An exposed strand edge, flanked by helices that mix nonpolar and charged side chains, asks a binder to satisfy backbone hydrogen bonds, cover hydrophobic surface and accommodate charges all at once. Such a site on the PID domain of rat DCC-interacting protein 13-beta was the target for a nanobody. All structures and binding outcomes here came from computation, not from experimental measurement.

Target sequence: SLLQQMFIVRFLGSMAVKTDSTTEVIYEAMRQVLAARAIHNIFRTTESHLMVTSQTLRLIDPQTQVSRACFELTSVTQFAAHQENKRLVGFVIRVPESTGEESLSTYIFESNSEGEKICYAINLGKEIIEVQKDPEALARLMLSVPLTND

Starting nanobody: EVQLVESGGGVVQPGGSLRLSCAASGFTISDYNMYWYRQAAGIERELIASIFKDGATGYVDSVKGRFTISRDNSENTMYLQMNSLRAEDTGLYYCTARGPNIVNDGVLVYNQYWGQGTLVTVSS

Folding the sequences together gives this model.
Amino acid sequence: SLLQQMFIVRFLGSMAVKTDSTTEVIYEAMRQVLAARAIHNIFRTTESHLMVTSQTLRLIDPQTQVSRACFELTSVTQFAAHQENKRLVGFVIRVPESTGEESLSTYIFESNSEGEKICYAINLGKEIIEVQKDPEALARLMLSVPLTND
Amino acid sequence: EVQLVESGGGVVQPGGSLRLSCAASGFTISDYNMYWYRQAAGIERELIASIFKDGATGYVDSVKGRFTISRDNSENTMYLQMNSLRAEDTGLYYCTARGPNIVNDGVLVYNQYWGQGTLVTVSS
Repeated sequence: SLLQQMFIVRFLGSMAVKTDSTTEVIYEAMRQVLAARAIHNIFRTTESHLMVTSQTLRLIDPQTQVSRACFELTSVTQFAAHQENKRLVGFVIRVPESTGEESLSTYIFESNSEGEKICYAINLGKEIIEVQKDPEALARLMLSVPLTND
Repeated sequence: EVQLVESGGGVVQPGGSLRLSCAASGFTISDYNMYWYRQAAGIERELIASIFKDGATGYVDSVKGRFTISRDNSENTMYLQMNSLRAEDTGLYYCTARGPNIVNDGVLVYNQYWGQGTLVTVSS
């Protein structure tokens, strides 16, 4: 993969959403997940290693190294980082249903204050996908953008 | 609110020229990679030209040497100059941008924004 970056995240919750066409959907999902946790006194989190590549967004169990979830990067249609609470990050997954309809789910995490870095990595991966069928454009993108963190 | 609006499409004879515009609002185009796509009837939308934040450009082989992507940061507008047009250039042309936008309470949301498209018809 042309991109491979790993982050430590802790899962806070997910919810079904009805659209990914407005920017407020993920903001509202963040609010609702946090509110639900507070109302129900849910303090537990599940830690994962989040691997961002130019193909997938993968959640890996840090103890067993088994994949807990893997999403095609093209299915990630919206993603966001909270600027004040820098731990908070989320993304929207669009999944085709067998009926021909699509479902939308929002996944909300906290990170080690790397929410904006995670979003930057996802955005870079999606830009790589966008130009990958044009070798000249891809080569120019890779020259103009810092390579993966190491 | 982020918005992209294409204009400049029309009917032109083979060998002619057109200049497409993509007026952007809600973000500063110089901070983003931006792209032109086209879609002929019955075909998937295809990338044709790219302009990167640093000003570098890219083109697919079928338009290289004939099309020029550019931007005017003072007008917050991207352009596609199309010369030596051919019948196979007929299609709906879209501009697109990907990047963050700030919404309520300082949440930085990334989405991909598309214009509505502008129709180019090349016919004799």

Residues are numbered sequentially along each chain, without an antibody numbering scheme. At the start, the binder's CDR3 residues G106, L108 and Y110 formed backbone hydrogen bonds with target Q83, A81 and F79, respectively. CDR1, CDR2 and parts of the framework met the largely helical stretch from target E127 to L141.

## Variant 1: position 107

Changing V to L at position 107 in CDR3 was predicted to be slightly advantageous. Valine had rested against target Y27 and H82; leucine kept both and also reached M30 and A80. The longer side chain probably filled this largely nonpolar patch more fully, although hydrogen bonds also appeared elsewhere, including one from binder Y35 to target E127. This variant became the best design so far.

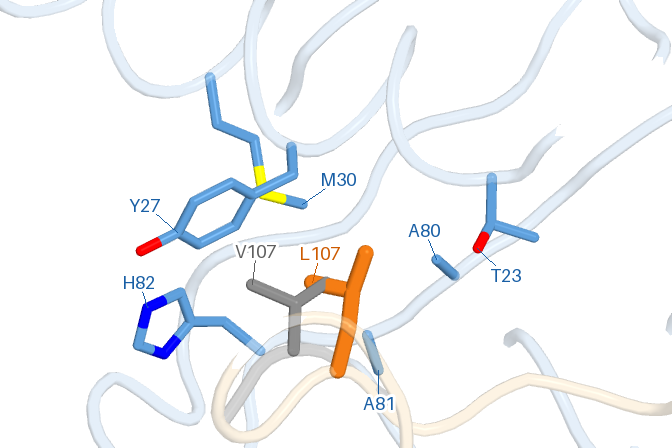
V to L at position 107 near target Y27, M30, A80 and H82, with the old side chain gray, the new one orange and target residues blue. The close-ups each come from a single predicted structure, whose polar contacts are dashed; the discussion ignores those that don't recur across predictions.

## Variant 2: position 54

The edit of D to N at position 54 in CDR2 left predicted binding about the same. Aspartate had formed a salt bridge with target R140, whereas the neutral asparagine only grazed S144. Either the bridge contributed little, or new contacts compensated, such as a hydrogen bond from the backbone of binder T57 to target R140. The edit was not kept.

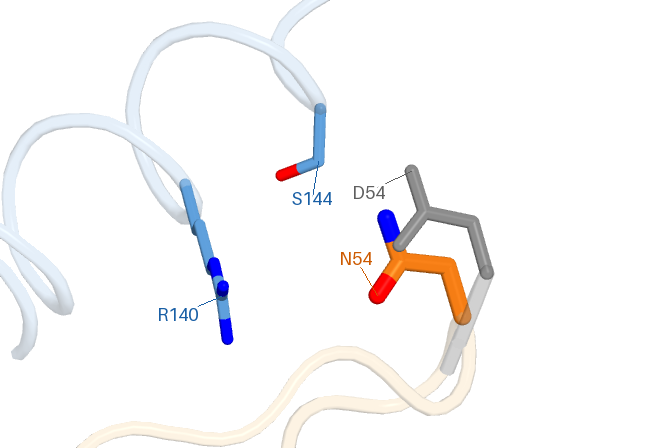
D to N at position 54, with target R140 and S144.

## Variant 3: position 110

Predicted binding was far weaker with Y to I at position 110 in CDR3. The tyrosine had lain against target F79, C119, Y120 and N123, bridging strand and helix. With isoleucine, the binder could not be placed reliably, which suggested that hydrophobicity alone could not replace the broad ring. Tyrosine stayed.

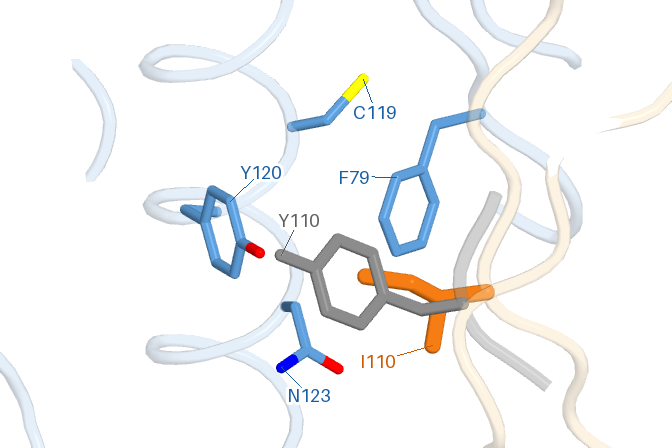
Y to I at position 110, with target F79, C119, Y120 and N123.

## Variant 4: position 108

An edit of L to F at position 108 in CDR3 was computed to be unfavorable and was dropped. Phenylalanine preserved leucine's backbone bond to target A81 and its contact with E116, and added packing against A81 and C119. Elsewhere, binder Y37 lost its hydrogen bond to target E130, as did the backbone of binder Y59 to target E136. Accommodating the ring may have disturbed the wider fit.

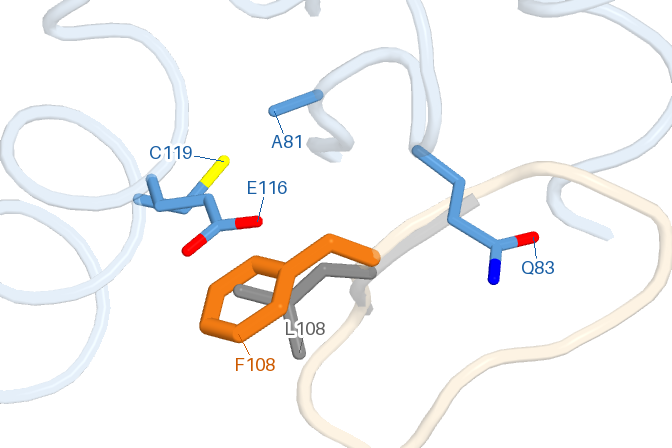
L to F at position 108, with target A81, Q83, E116 and C119.

## Variant 5: position 104

Changing N to T at position 104 in CDR3 was predicted to be damaging. In the best design so far, asparagine hydrogen-bonded to target T23 and touched Y27. The variant adopted a different pose, with threonine hydrogen-bonding to target R37 and the L12 backbone and touching I42. Because the binder had moved, the result could not be traced to one contact. The edit was discarded.

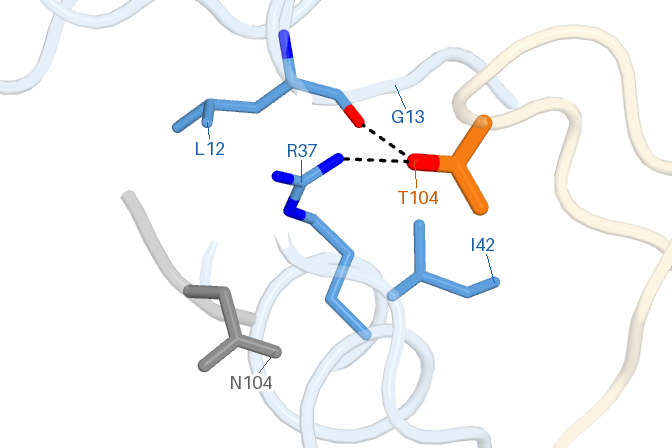
N to T at position 104, with the old binder overlaid on the new pose near target L12, G13, R37 and I42.

## Variant 6: position 104

With N to S at position 104, predicted binding was weaker. Serine made no lasting contact in place of those with target T23 and Y27, and the backbone bond from binder Y59 to target E136 disappeared. Which loss mattered was unclear, and asparagine was retained.

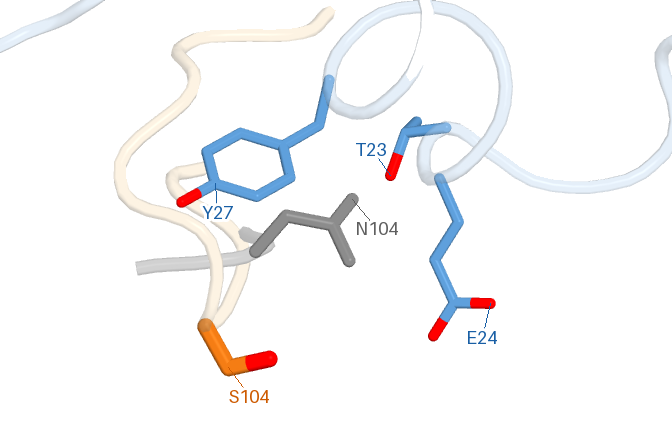
N to S at position 104, with target T23, E24 and Y27.

## Variant 7: position 104

The edit of N to D at position 104 was predicted to be tolerated, with no clear gain, and was not carried forward. Aspartate also gave up the contacts with target T23 and Y27, so their loss alone could not explain the serine result. Aspartate closely resembles asparagine in shape and may have supported a similar loop conformation, though the contacts did not establish this.

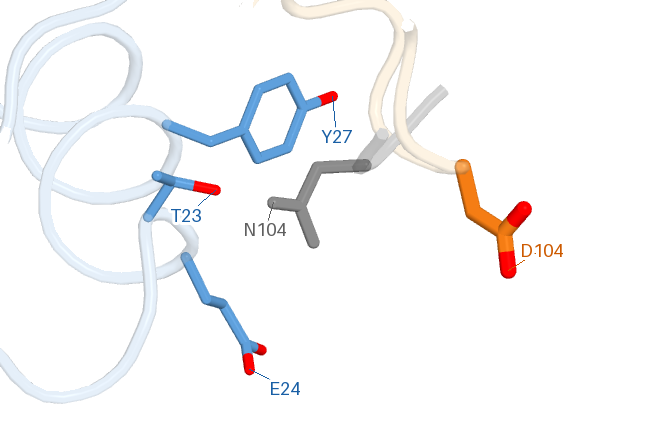
N to D at position 104, with target T23, E24 and Y27.

## Variant 8: position 56

In CDR2, A to D at position 56 was computed to be unfavorable. Alanine had touched target R140, and aspartate added a salt bridge to that contact. However, hydrogen bonds from binder Y59 to target E136 and from binder R98 to target N123 were lost. The ion pair may not have repaid those losses and the cost of stripping water from a carboxylate. Alanine remained.

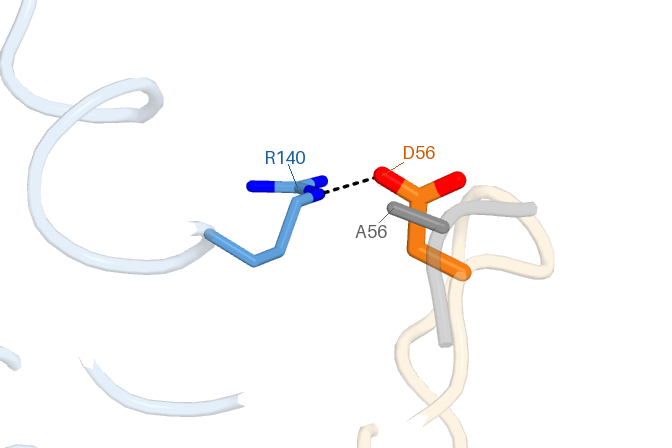
A to D at position 56, beside target R140.

## Variant 9: position 108

Changing L to W at position 108 was predicted to be severely damaging. Leucine had bonded through its backbone to target A81 and leaned on E116, but tryptophan yielded no dependable model of the complex. Together with the phenylalanine result, this suggested limited room for aromatic bulk beside the paired strands. The edit was rejected.

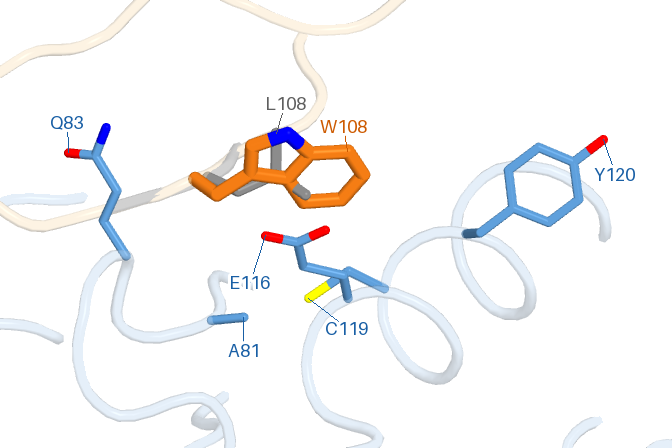
L to W at position 108, with target A81, Q83, E116, C119 and Y120.

## Variant 10: position 112

Predicted binding became much weaker after Q to Y at position 112 in CDR3. Glutamine had hydrogen-bonded to target E130, which binder Y35, Y37 and R98 also contacted. The tyrosine variant had no trustworthy placement, perhaps because a rigid ring could not fit into this crowded polar cluster. Glutamine was kept.

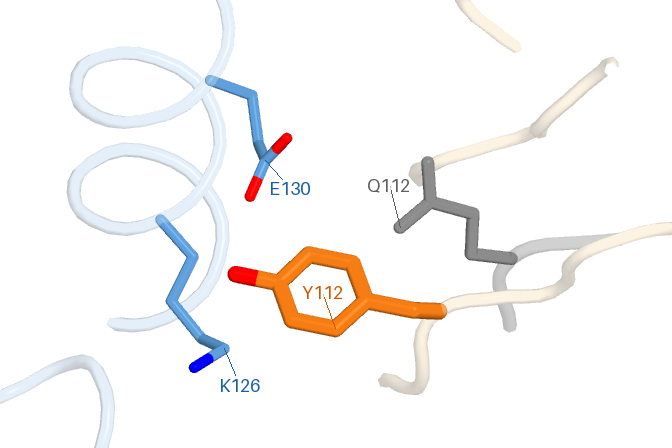
Q to Y at position 112, with target K126 and E130.

## Variant 11: position 110

The edit of Y to Q at position 110 was computed to be highly unfavorable and was set aside. Without the tyrosine against target F79, C119, Y120 and N123, the binder's position was uncertain. Glutamine offers hydrogen bonding and some reach, but probably lacked the flat surface suited to this patch.

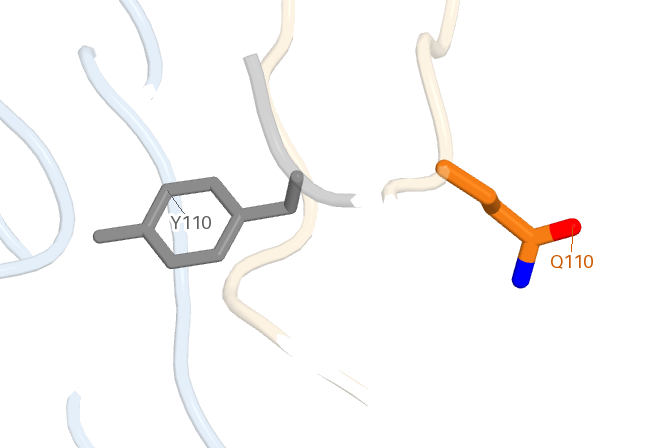
Y to Q at position 110, with the old binder overlaid on the new pose and no target residue near enough to draw.

## Variant 12: position 110

With Y to S at position 110, predicted binding was far weaker, and tyrosine again stayed. No reliable arrangement emerged to replace the ring's contacts around target F79 and C119. Serine retains a hydroxyl but has little reach. Since aliphatic, amide and small hydroxyl side chains had all fared badly, the size and shape of the aromatic ring were the likely requirement.

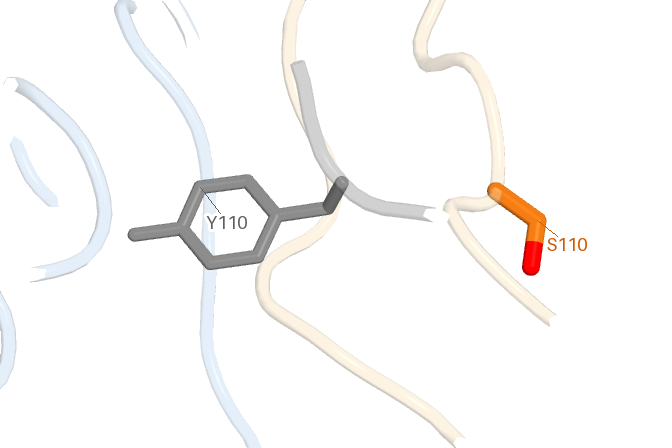
Y to S at position 110, with the old binder superimposed on the new pose and no target residue within drawing range.

## Variant 13: position 58

Changing G to A at position 58 in CDR2 was predicted to be advantageous. Glycine had only brushed target D134, E136 and A137, whereas alanine sat against E136 and A137. Its methyl group probably filled a small gap at the helix surface, outweighing a lost hydrogen bond between the backbone of binder Y59 and target D134. This variant, carrying L107 and A58, became the best design so far.

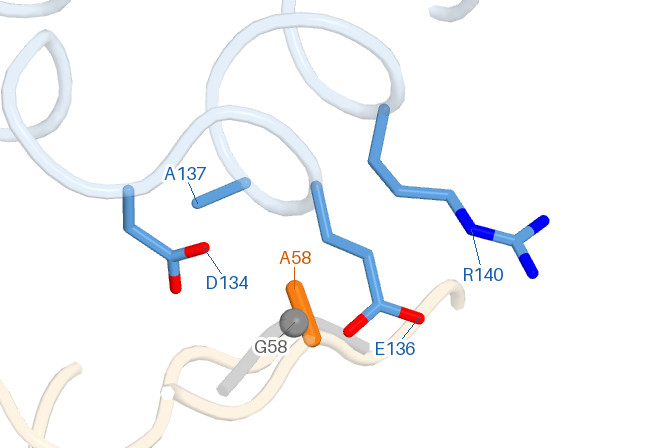
G to A at position 58, with target D134, E136, A137 and R140.

## Variant 14: position 58

An edit of A to T at position 58 was computed to be unfavorable. Threonine touched target E136 and A137 as alanine had, but binder F52 lost contact with target L141, and binder Y59 lost its backbone bond to target E136. The larger, branched side chain may have displaced its neighbors from the helix. Alanine was retained.

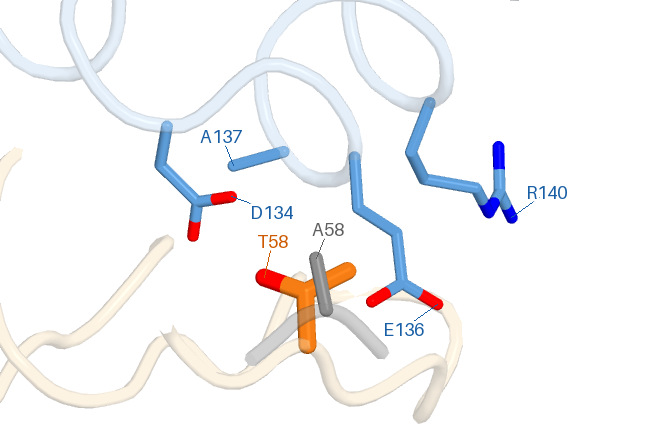
A to T at position 58, with target D134, E136, A137 and R140.

## Variant 15: position 105

Predicted binding was essentially unchanged by D to Y at position 105 in CDR3. Aspartate had touched target Y27; tyrosine spread across T23, E24 and Y27 and hydrogen-bonded to T23 and the E24 backbone. Binder V109 meanwhile lost contact with target A80. The contacts did not clearly explain why so much added packing brought no gain, and the edit was not adopted.

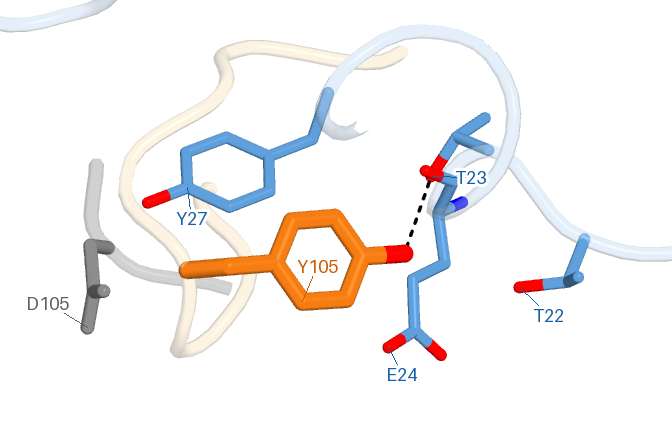
D to Y at position 105, with target T22, T23, E24 and Y27.

## Variant 16: position 108

The edit of L to I at position 108 was computed to be slightly favorable and was kept. Isoleucine preserved the backbone bond to target A81 and the contact with E116, and also reached Q83, which binder I102 ceased to touch. Beta-branched residues favor extended backbones, so isoleucine may have suited the strand pairing without adding aromatic bulk.

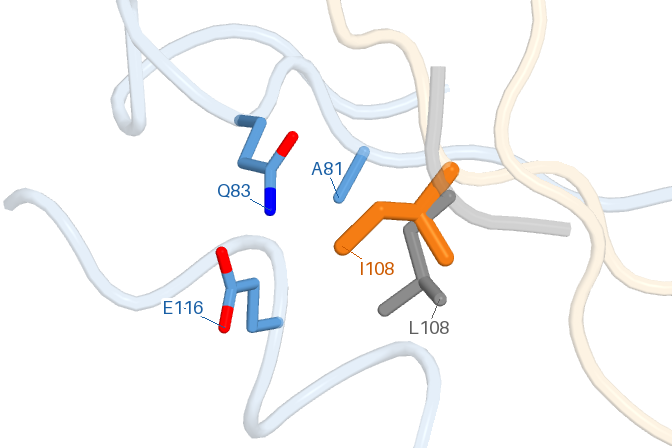
L to I at position 108, with target A81, Q83 and E116.

## The resulting design

The best design overall combined V to L at position 107, G to A at position 58 and L to I at position 108. Its predicted binding was far stronger than that of the starting nanobody, and its interface was modelled with confidence.

Final sequence: EVQLVESGGGVVQPGGSLRLSCAASGFTISDYNMYWYRQAAGIERELIASIFKDGATAYVDSVKGRFTISRDNSENTMYLQMNSLRAEDTGLYYCTARGPNIVNDGLIVYNQYWGQGTLVTVSS

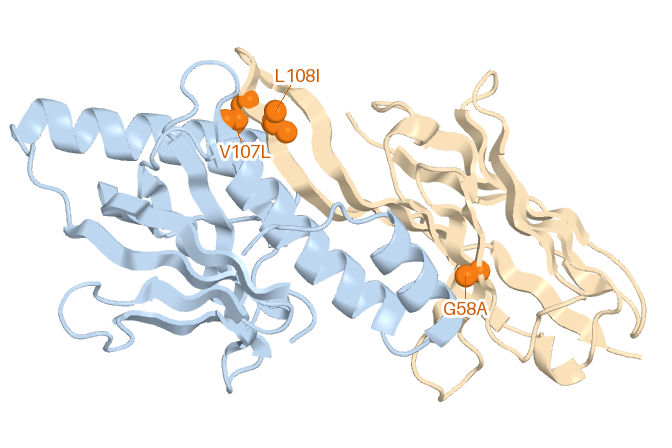
The whole final complex, with the target pale blue, the binder pale orange and the changed side chains at positions 58, 107 and 108 as orange spheres.

## What this target wants from a binder

The predictions favored a CDR3 that paired with the target's strand edge through the backbones of binder positions 106, 108 and 110. They favored tyrosine at 110, leucine at 107 to reach target M30 and A80, and an aliphatic side chain at 108, with isoleucine slightly ahead of leucine.

Along the helices, the favored design kept binder Y35, Y37, R98 and Q112 around target E130, and binder F52 against target A137, R140 and L141, though of these only Q112 was varied. At binder position 58, alanine was preferred over both glycine and threonine.

The predictions argued against replacing binder Y110 with isoleucine, glutamine or serine, and against aromatic bulk at 108 or 112, serine or threonine at 104, and aspartate at 56. Overall, they favored small nonpolar adjustments to the fit, while an added salt bridge or a broader set of contacts did not by itself strengthen predicted binding.